Side-chain changes in an antibody Fv directed at a bacterial DUF4258 protein

A surface that mixes acidic and nonpolar side chains poses a chemical problem: a binder must cover the nonpolar groups without stripping water from charges it cannot pair. The site considered here, on the strands and loops of a bacterial DUF4258 domain-containing protein, was of this kind. All structures and outcomes below came from computation, and none from measurement.

Target sequence: MSRDKKQGHEMGWTTVVWNDDPQDGNIEHVEQHGLTVEEVEHVLSDFDRMEVSRRSGLPIIFGFLPDGRRVAVVIEEFDDSTVYPVTAFEVRV

Starting Fv: VH: QVQLVQSGAEVKKPGASVKVSCKAFGYTFTFYLIHWVRQAPGQGLEWVGWIFPRNGLTNYAQKFQGRVTMTRDTSISTAYMELSRLRSDDTAVYYCARSKPPIGGLDIWGQGTMVTVSS VL: DIQMTQSPSSVSASVGDRVTIACRASESIYVRLNWYQQRPGKAPQLLIYAASTLQSGVPSRFSGSGSGTDFTLTINSLQPEDFATYYCQQTFKRRWTFGGGTKLEIK

Residues were numbered sequentially along each chain. Each candidate was compared with the working design, the best so far, and its change was carried forward only if it ranked higher. The starting Fv could not be placed reliably on the target.

The first candidate, light-chain R94K, was classified as neutral for predicted affinity. It preserved a positive charge in CDR-L3, and the binding mode remained uncertain, leaving no contacts to compare.

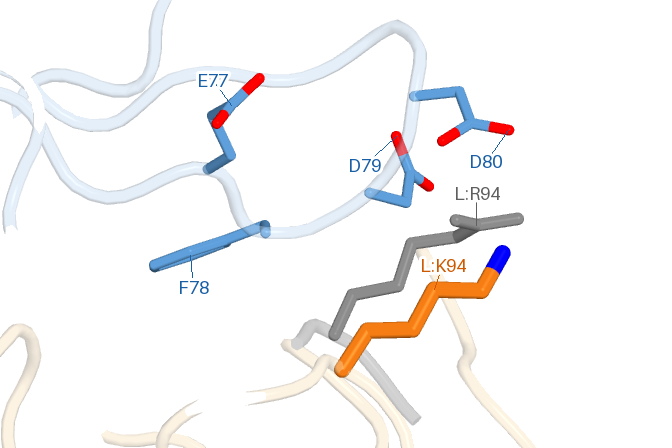
Light-chain R94K near target E77, D79 and D80, with the old side chain gray, the new one orange and target residues blue. Here and below, any dashes link polar atoms that lie close in one sampled model; the discussion ignores those that don't recur across predictions.

Once light-chain R32M was introduced, the Fv became a weaker predicted binder. Methionine removed a charge and hydrogen-bond donors from CDR-L1, but neither version gave a dependable complex to explain the loss.

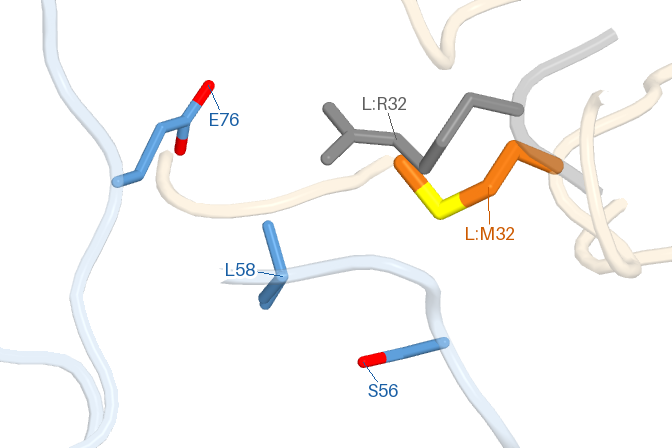
Light-chain R32M near target S56, L58 and E76.

Against the working design, heavy-chain P102G won on predicted affinity and was retained. A credible binding mode now emerged, with the backbone of this CDR-H3 glycine hydrogen-bonded to target E76. Proline lacks an amide hydrogen and restricts the backbone, so glycine may have supplied both a donor and the freedom to orient it.

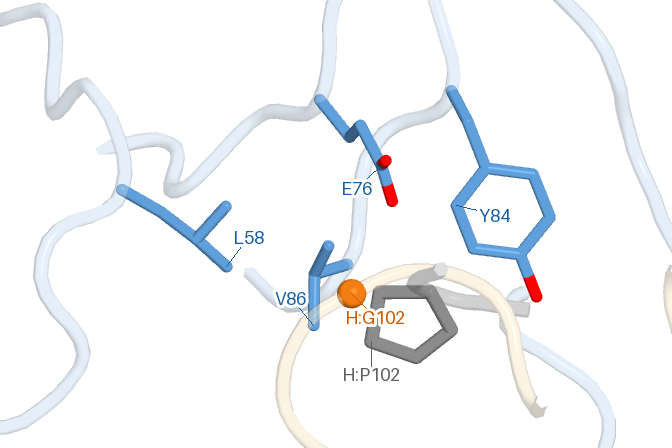
Heavy-chain P102G near target L58, E76, Y84 and V86.

Carrying heavy-chain L57H, the Fv was predicted to bind far worse than the working design. The CDR-H2 leucine had rested against target F78 and T82, whereas histidine left the placement uncertain. A polar ring probably suited this patch poorly.

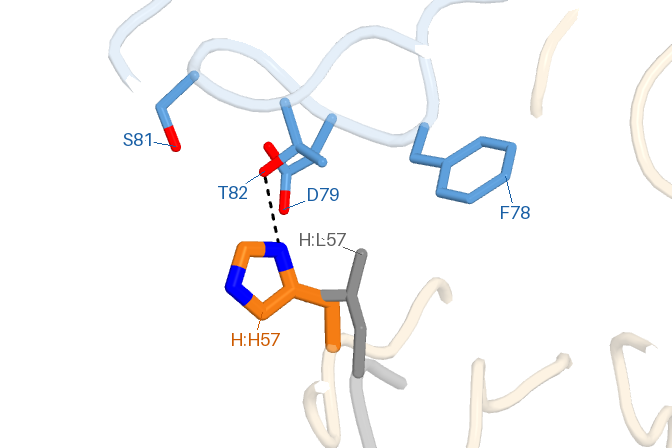
Heavy-chain L57H near target F78, D79 and T82.

For predicted binding, heavy-chain F31R was detrimental. The CDR-H1 phenylalanine had lain against target N19 and D21. Although arginine can pair with aspartate, no reliable complex was obtained, suggesting that a complementary charge was not enough here.

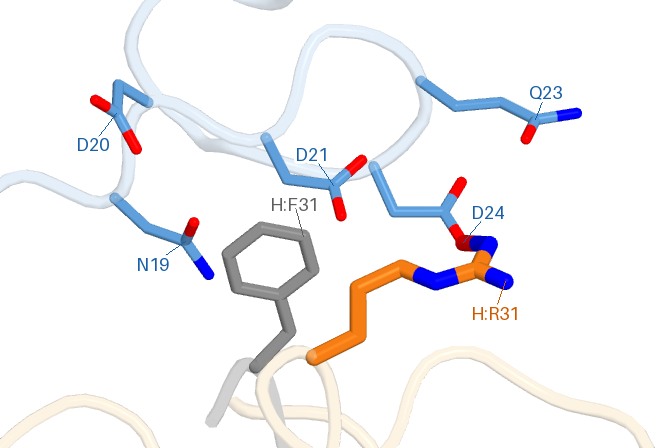
Heavy-chain F31R near target N19, D21 and D24.

For heavy-chain R54M, computed binding was higher, and the change was kept. This CDR-H2 position traded a salt bridge with target D20 for glancing contact with target V17 and W18. Elsewhere, heavy-chain K100 met target D24, while light-chain R94 lost contact with target D80. Exposed salt bridges often barely repay their desolvation cost, which may explain why this one was dispensable.

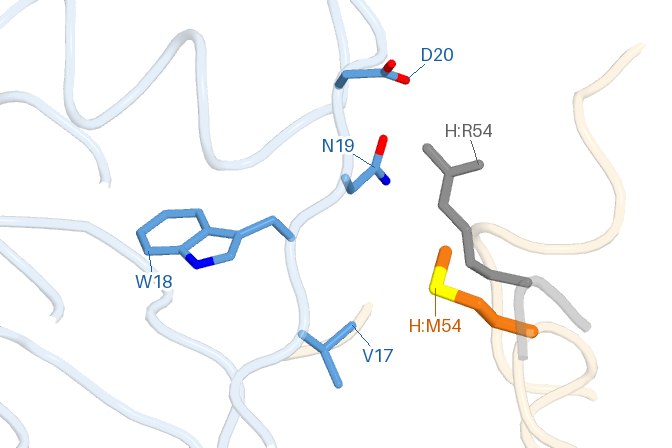
Heavy-chain R54M near target V17, W18 and D20.

Heavy-chain L33F was classified as strongly enhancing predicted affinity and joined the working design. The CDR-H1 leucine had made no persistent contact, whereas phenylalanine reached target F78. The larger aromatic side chain plausibly filled a gap, outweighing the lost contact between heavy-chain K100 and target D24.

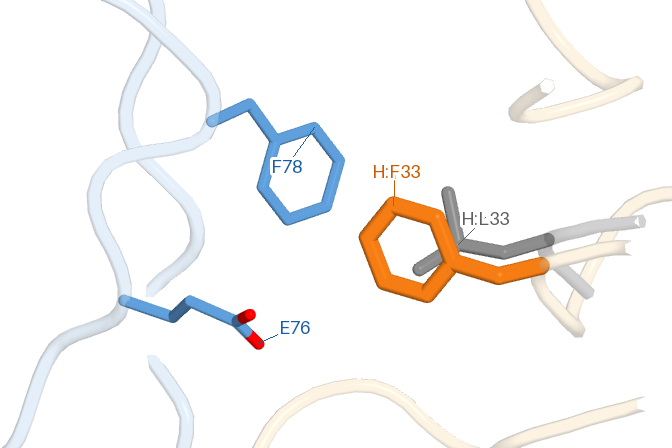
Heavy-chain L33F near target E76 and F78.

Once light-chain R94W was introduced, modelled binding weakened. In the working design, this arginine now formed salt bridges with target E77 and D80 and touched target D79. Tryptophan lay along target E77, F78 and D79 but could not compensate the acidic charges, the likely reason for the decline. Light-chain R32 also lost contact with target L58.

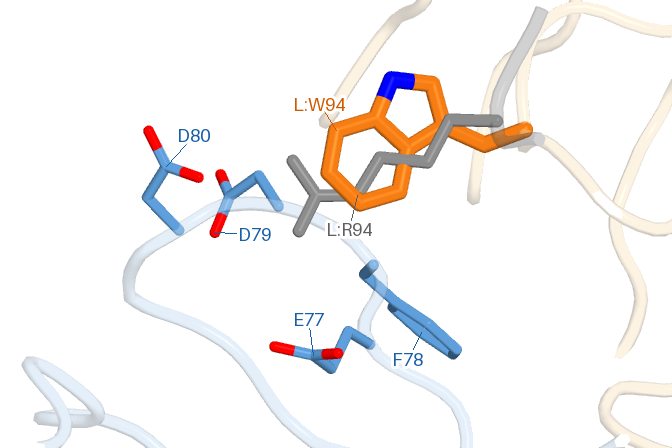
Light-chain R94W near target E77, F78, D79 and D80.

Against the working design, light-chain R32K lost heavily on predicted affinity. Arginine had hydrogen-bonded to the backbone of target G57 and fitted against target G57 and L58. Lysine touched target S56 and G57 without that bond. Since the charge was conserved, the reach and geometry of the guanidinium group appeared to matter, consistent with the earlier methionine result.

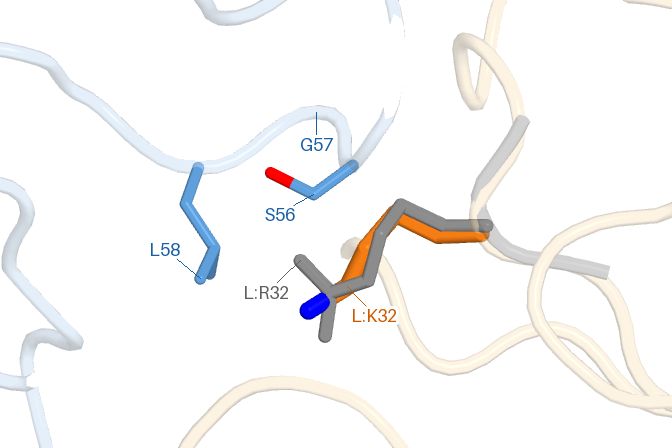
Light-chain R32K near target S56, G57 and L58.

Carrying light-chain Y30R, the Fv was expected to bind far worse. The CDR-L1 tyrosine had covered target V52 and G57, and with arginine the complex became poorly defined. A flexible, charged side chain was probably a poor replacement for a ring on this uncharged surface.

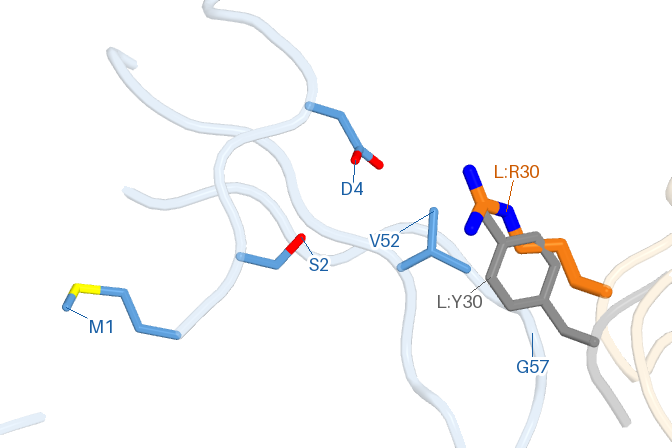
Light-chain Y30R near target D4, V52 and G57.

For predicted binding, heavy-chain N55I was beneficial, and it was carried forward. Asparagine at this CDR-H2 position had no stable partner on the target, while isoleucine grazed target V17 and T82. Added nonpolar surface may have helped, though such light contact did not fully explain the gain.

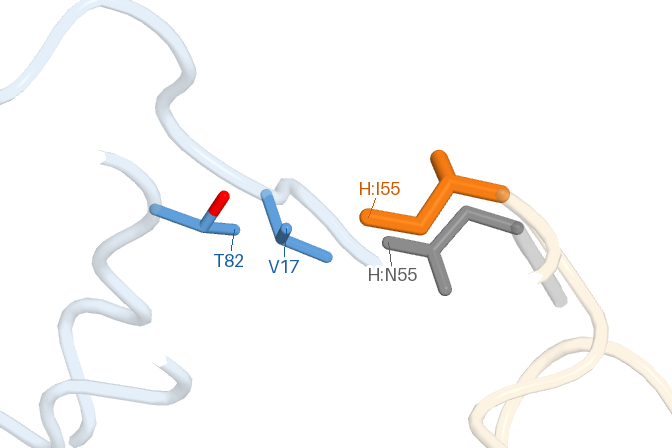
Heavy-chain N55I near target V17 and T82.

For heavy-chain F31L, computed binding was steady, and phenylalanine stayed. Leucine preserved the contacts with target N19 and D21 and added target D24, but heavy-chain Y32 lost its hydrogen bond to that same D24. The two effects may have cancelled.

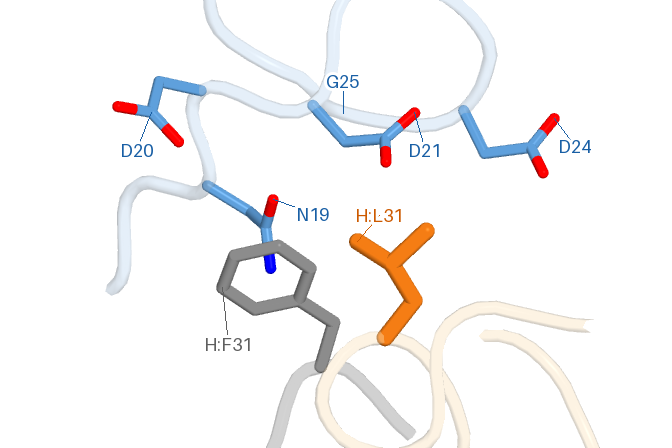
Heavy-chain F31L near target N19, D21 and D24.

Light-chain Y30R, now on a background containing heavy-chain I55, was classified as reducing predicted affinity. This time the complex was interpretable: arginine kept the tyrosine's contact with target V52 but not with target G57, again suggesting that the ring covered this surface better.

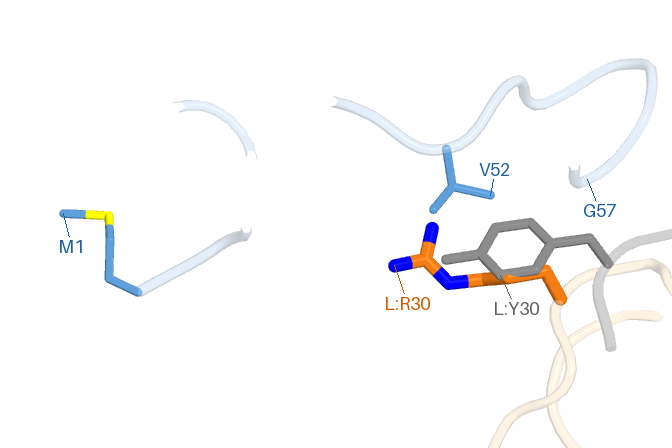
Light-chain Y30R near target M1, V52 and G57.

Once heavy-chain F52K was introduced, the Fv became a weaker predicted binder. The CDR-H2 ring had spanned target V17 and F78. Lysine kept only the latter contact and hydrogen-bonded to the backbone of target E77 and F78, and the Fv shifted. Heavy-chain F31 moved from target D21 to V17, heavy-chain Y32 gained a hydrogen bond to target N19, and heavy-chain F33 met target E76. However, heavy-chain W50 and L57 both left target F78, a loss that the new contacts apparently could not repay.

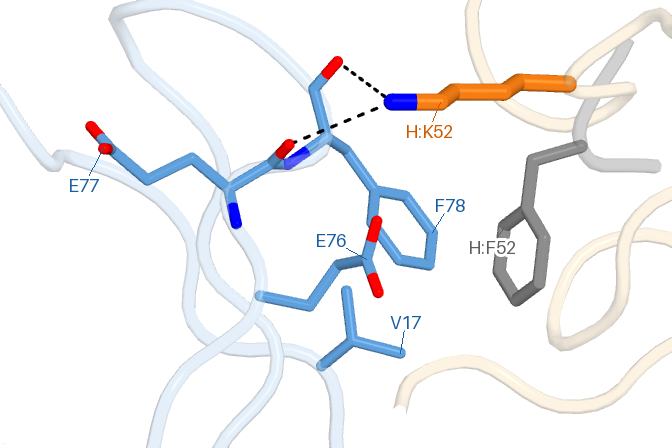
Heavy-chain F52K near target V17, E76, E77 and F78.

Against the working design, heavy-chain L57I tied on predicted affinity and was not adopted. Leucine by then touched target F78, D79 and T82. Isoleucine kept all but D79, suggesting that an aliphatic group of the same size sufficed.

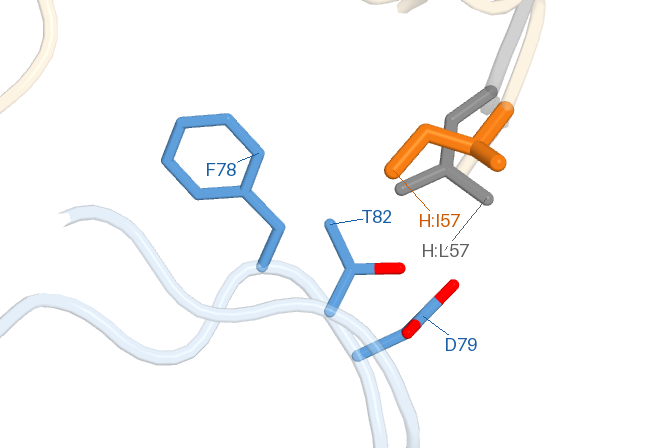
Heavy-chain L57I near target F78, D79 and T82.

Carrying heavy-chain L57Q, the Fv was predicted to bind worse. Glutamine hydrogen-bonded to target D79 but gave up leucine's close fit against target F78, D79 and T82. The polar bond was presumably worth less than the burial it replaced.

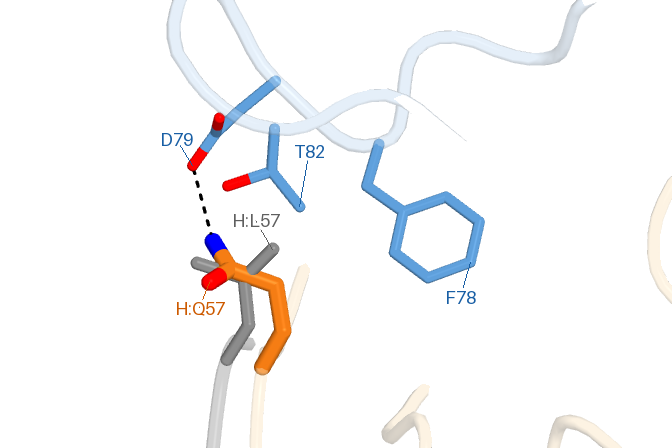
Heavy-chain L57Q near target F78, D79 and T82.

For modelled binding, heavy-chain L57W was severely detrimental. Where leucine had fitted against the same target patch, tryptophan yielded no trustworthy arrangement. The indole was probably too bulky, so the position seemed to select for size as well as nonpolar character.

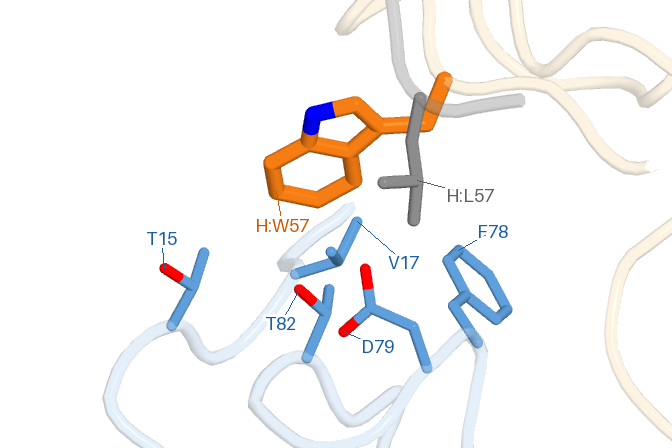
Heavy-chain L57W near target V17, F78, D79 and T82.

For heavy-chain F31G, predicted binding was higher, and the change was retained. Glycine only brushed target N19, where phenylalanine had covered target N19 and D21, and heavy-chain I103 lost contact with target L58. These losses did not explain the improvement. Removing the side chain may have let CDR-H1 settle beside the acidic target loop in a way that phenylalanine, leucine and arginine did not allow.

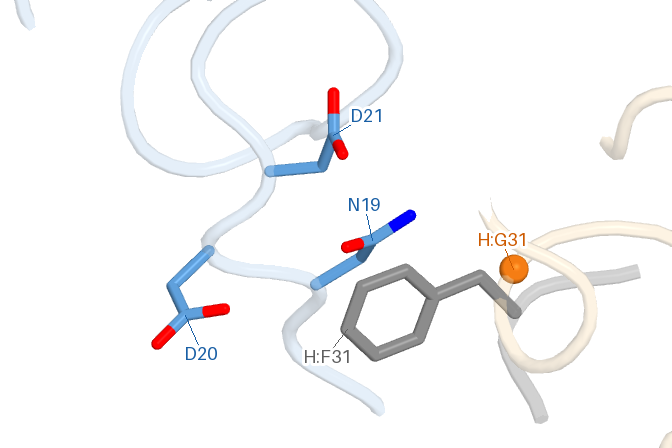
Heavy-chain F31G near target N19, D20 and D21.

The best design overall combined heavy-chain F31G+L33F+R54M+N55I+P102G with an unchanged light chain. It ranked far above the starting Fv in predicted binding, and its interface was modelled with confidence.

Final Fv: VH: QVQLVQSGAEVKKPGASVKVSCKAFGYTFTGYFIHWVRQAPGQGLEWVGWIFPMIGLTNYAQKFQGRVTMTRDTSISTAYMELSRLRSDDTAVYYCARSKPGIGGLDIWGQGTMVTVSS VL: DIQMTQSPSSVSASVGDRVTIACRASESIYVRLNWYQQRPGKAPQLLIYAASTLQSGVPSRFSGSGSGTDFTLTINSLQPEDFATYYCQQTFKRRWTFGGGTKLEIK

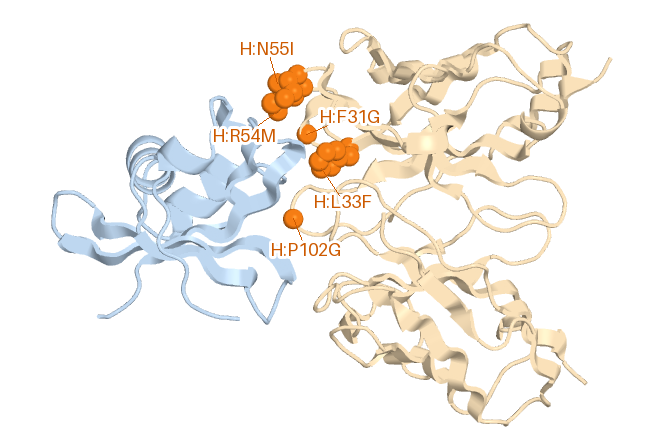
The final complex, with the target pale blue, the Fv pale orange and side chains differing from the start as orange spheres.

Taken together, the predictions favored a nonpolar enclosure around target F78, built from heavy-chain F33, W50, F52, L57 and P101 and extending to target V17, T82 and Y84. Within the heavy chain, they preferred aromatic rings at 33 and 52, a medium aliphatic side chain at 57, and nonpolar residues at 54 and 55. Glycine was favored at heavy-chain 102, whose backbone bonded to target E76, and at heavy-chain 31. Nearby, heavy-chain T28 and Y32 hydrogen-bonded to target D21 and D24 respectively, and heavy-chain K100 again touched target D24, although these Fv positions were never varied.

On the light chain, the predictions favored tyrosine at 30 against target V52, arginine at 32 against target G57 and L58, and a positive charge at 94 facing target E77 and D80. Lysine matched arginine at 94, but was tested only while the binding mode was uncertain. The predictions disfavored polar or oversized groups at heavy-chain 57, basic side chains in place of the contacting rings, and the loss of either arginine's polar bonds at light-chain 32 and 94.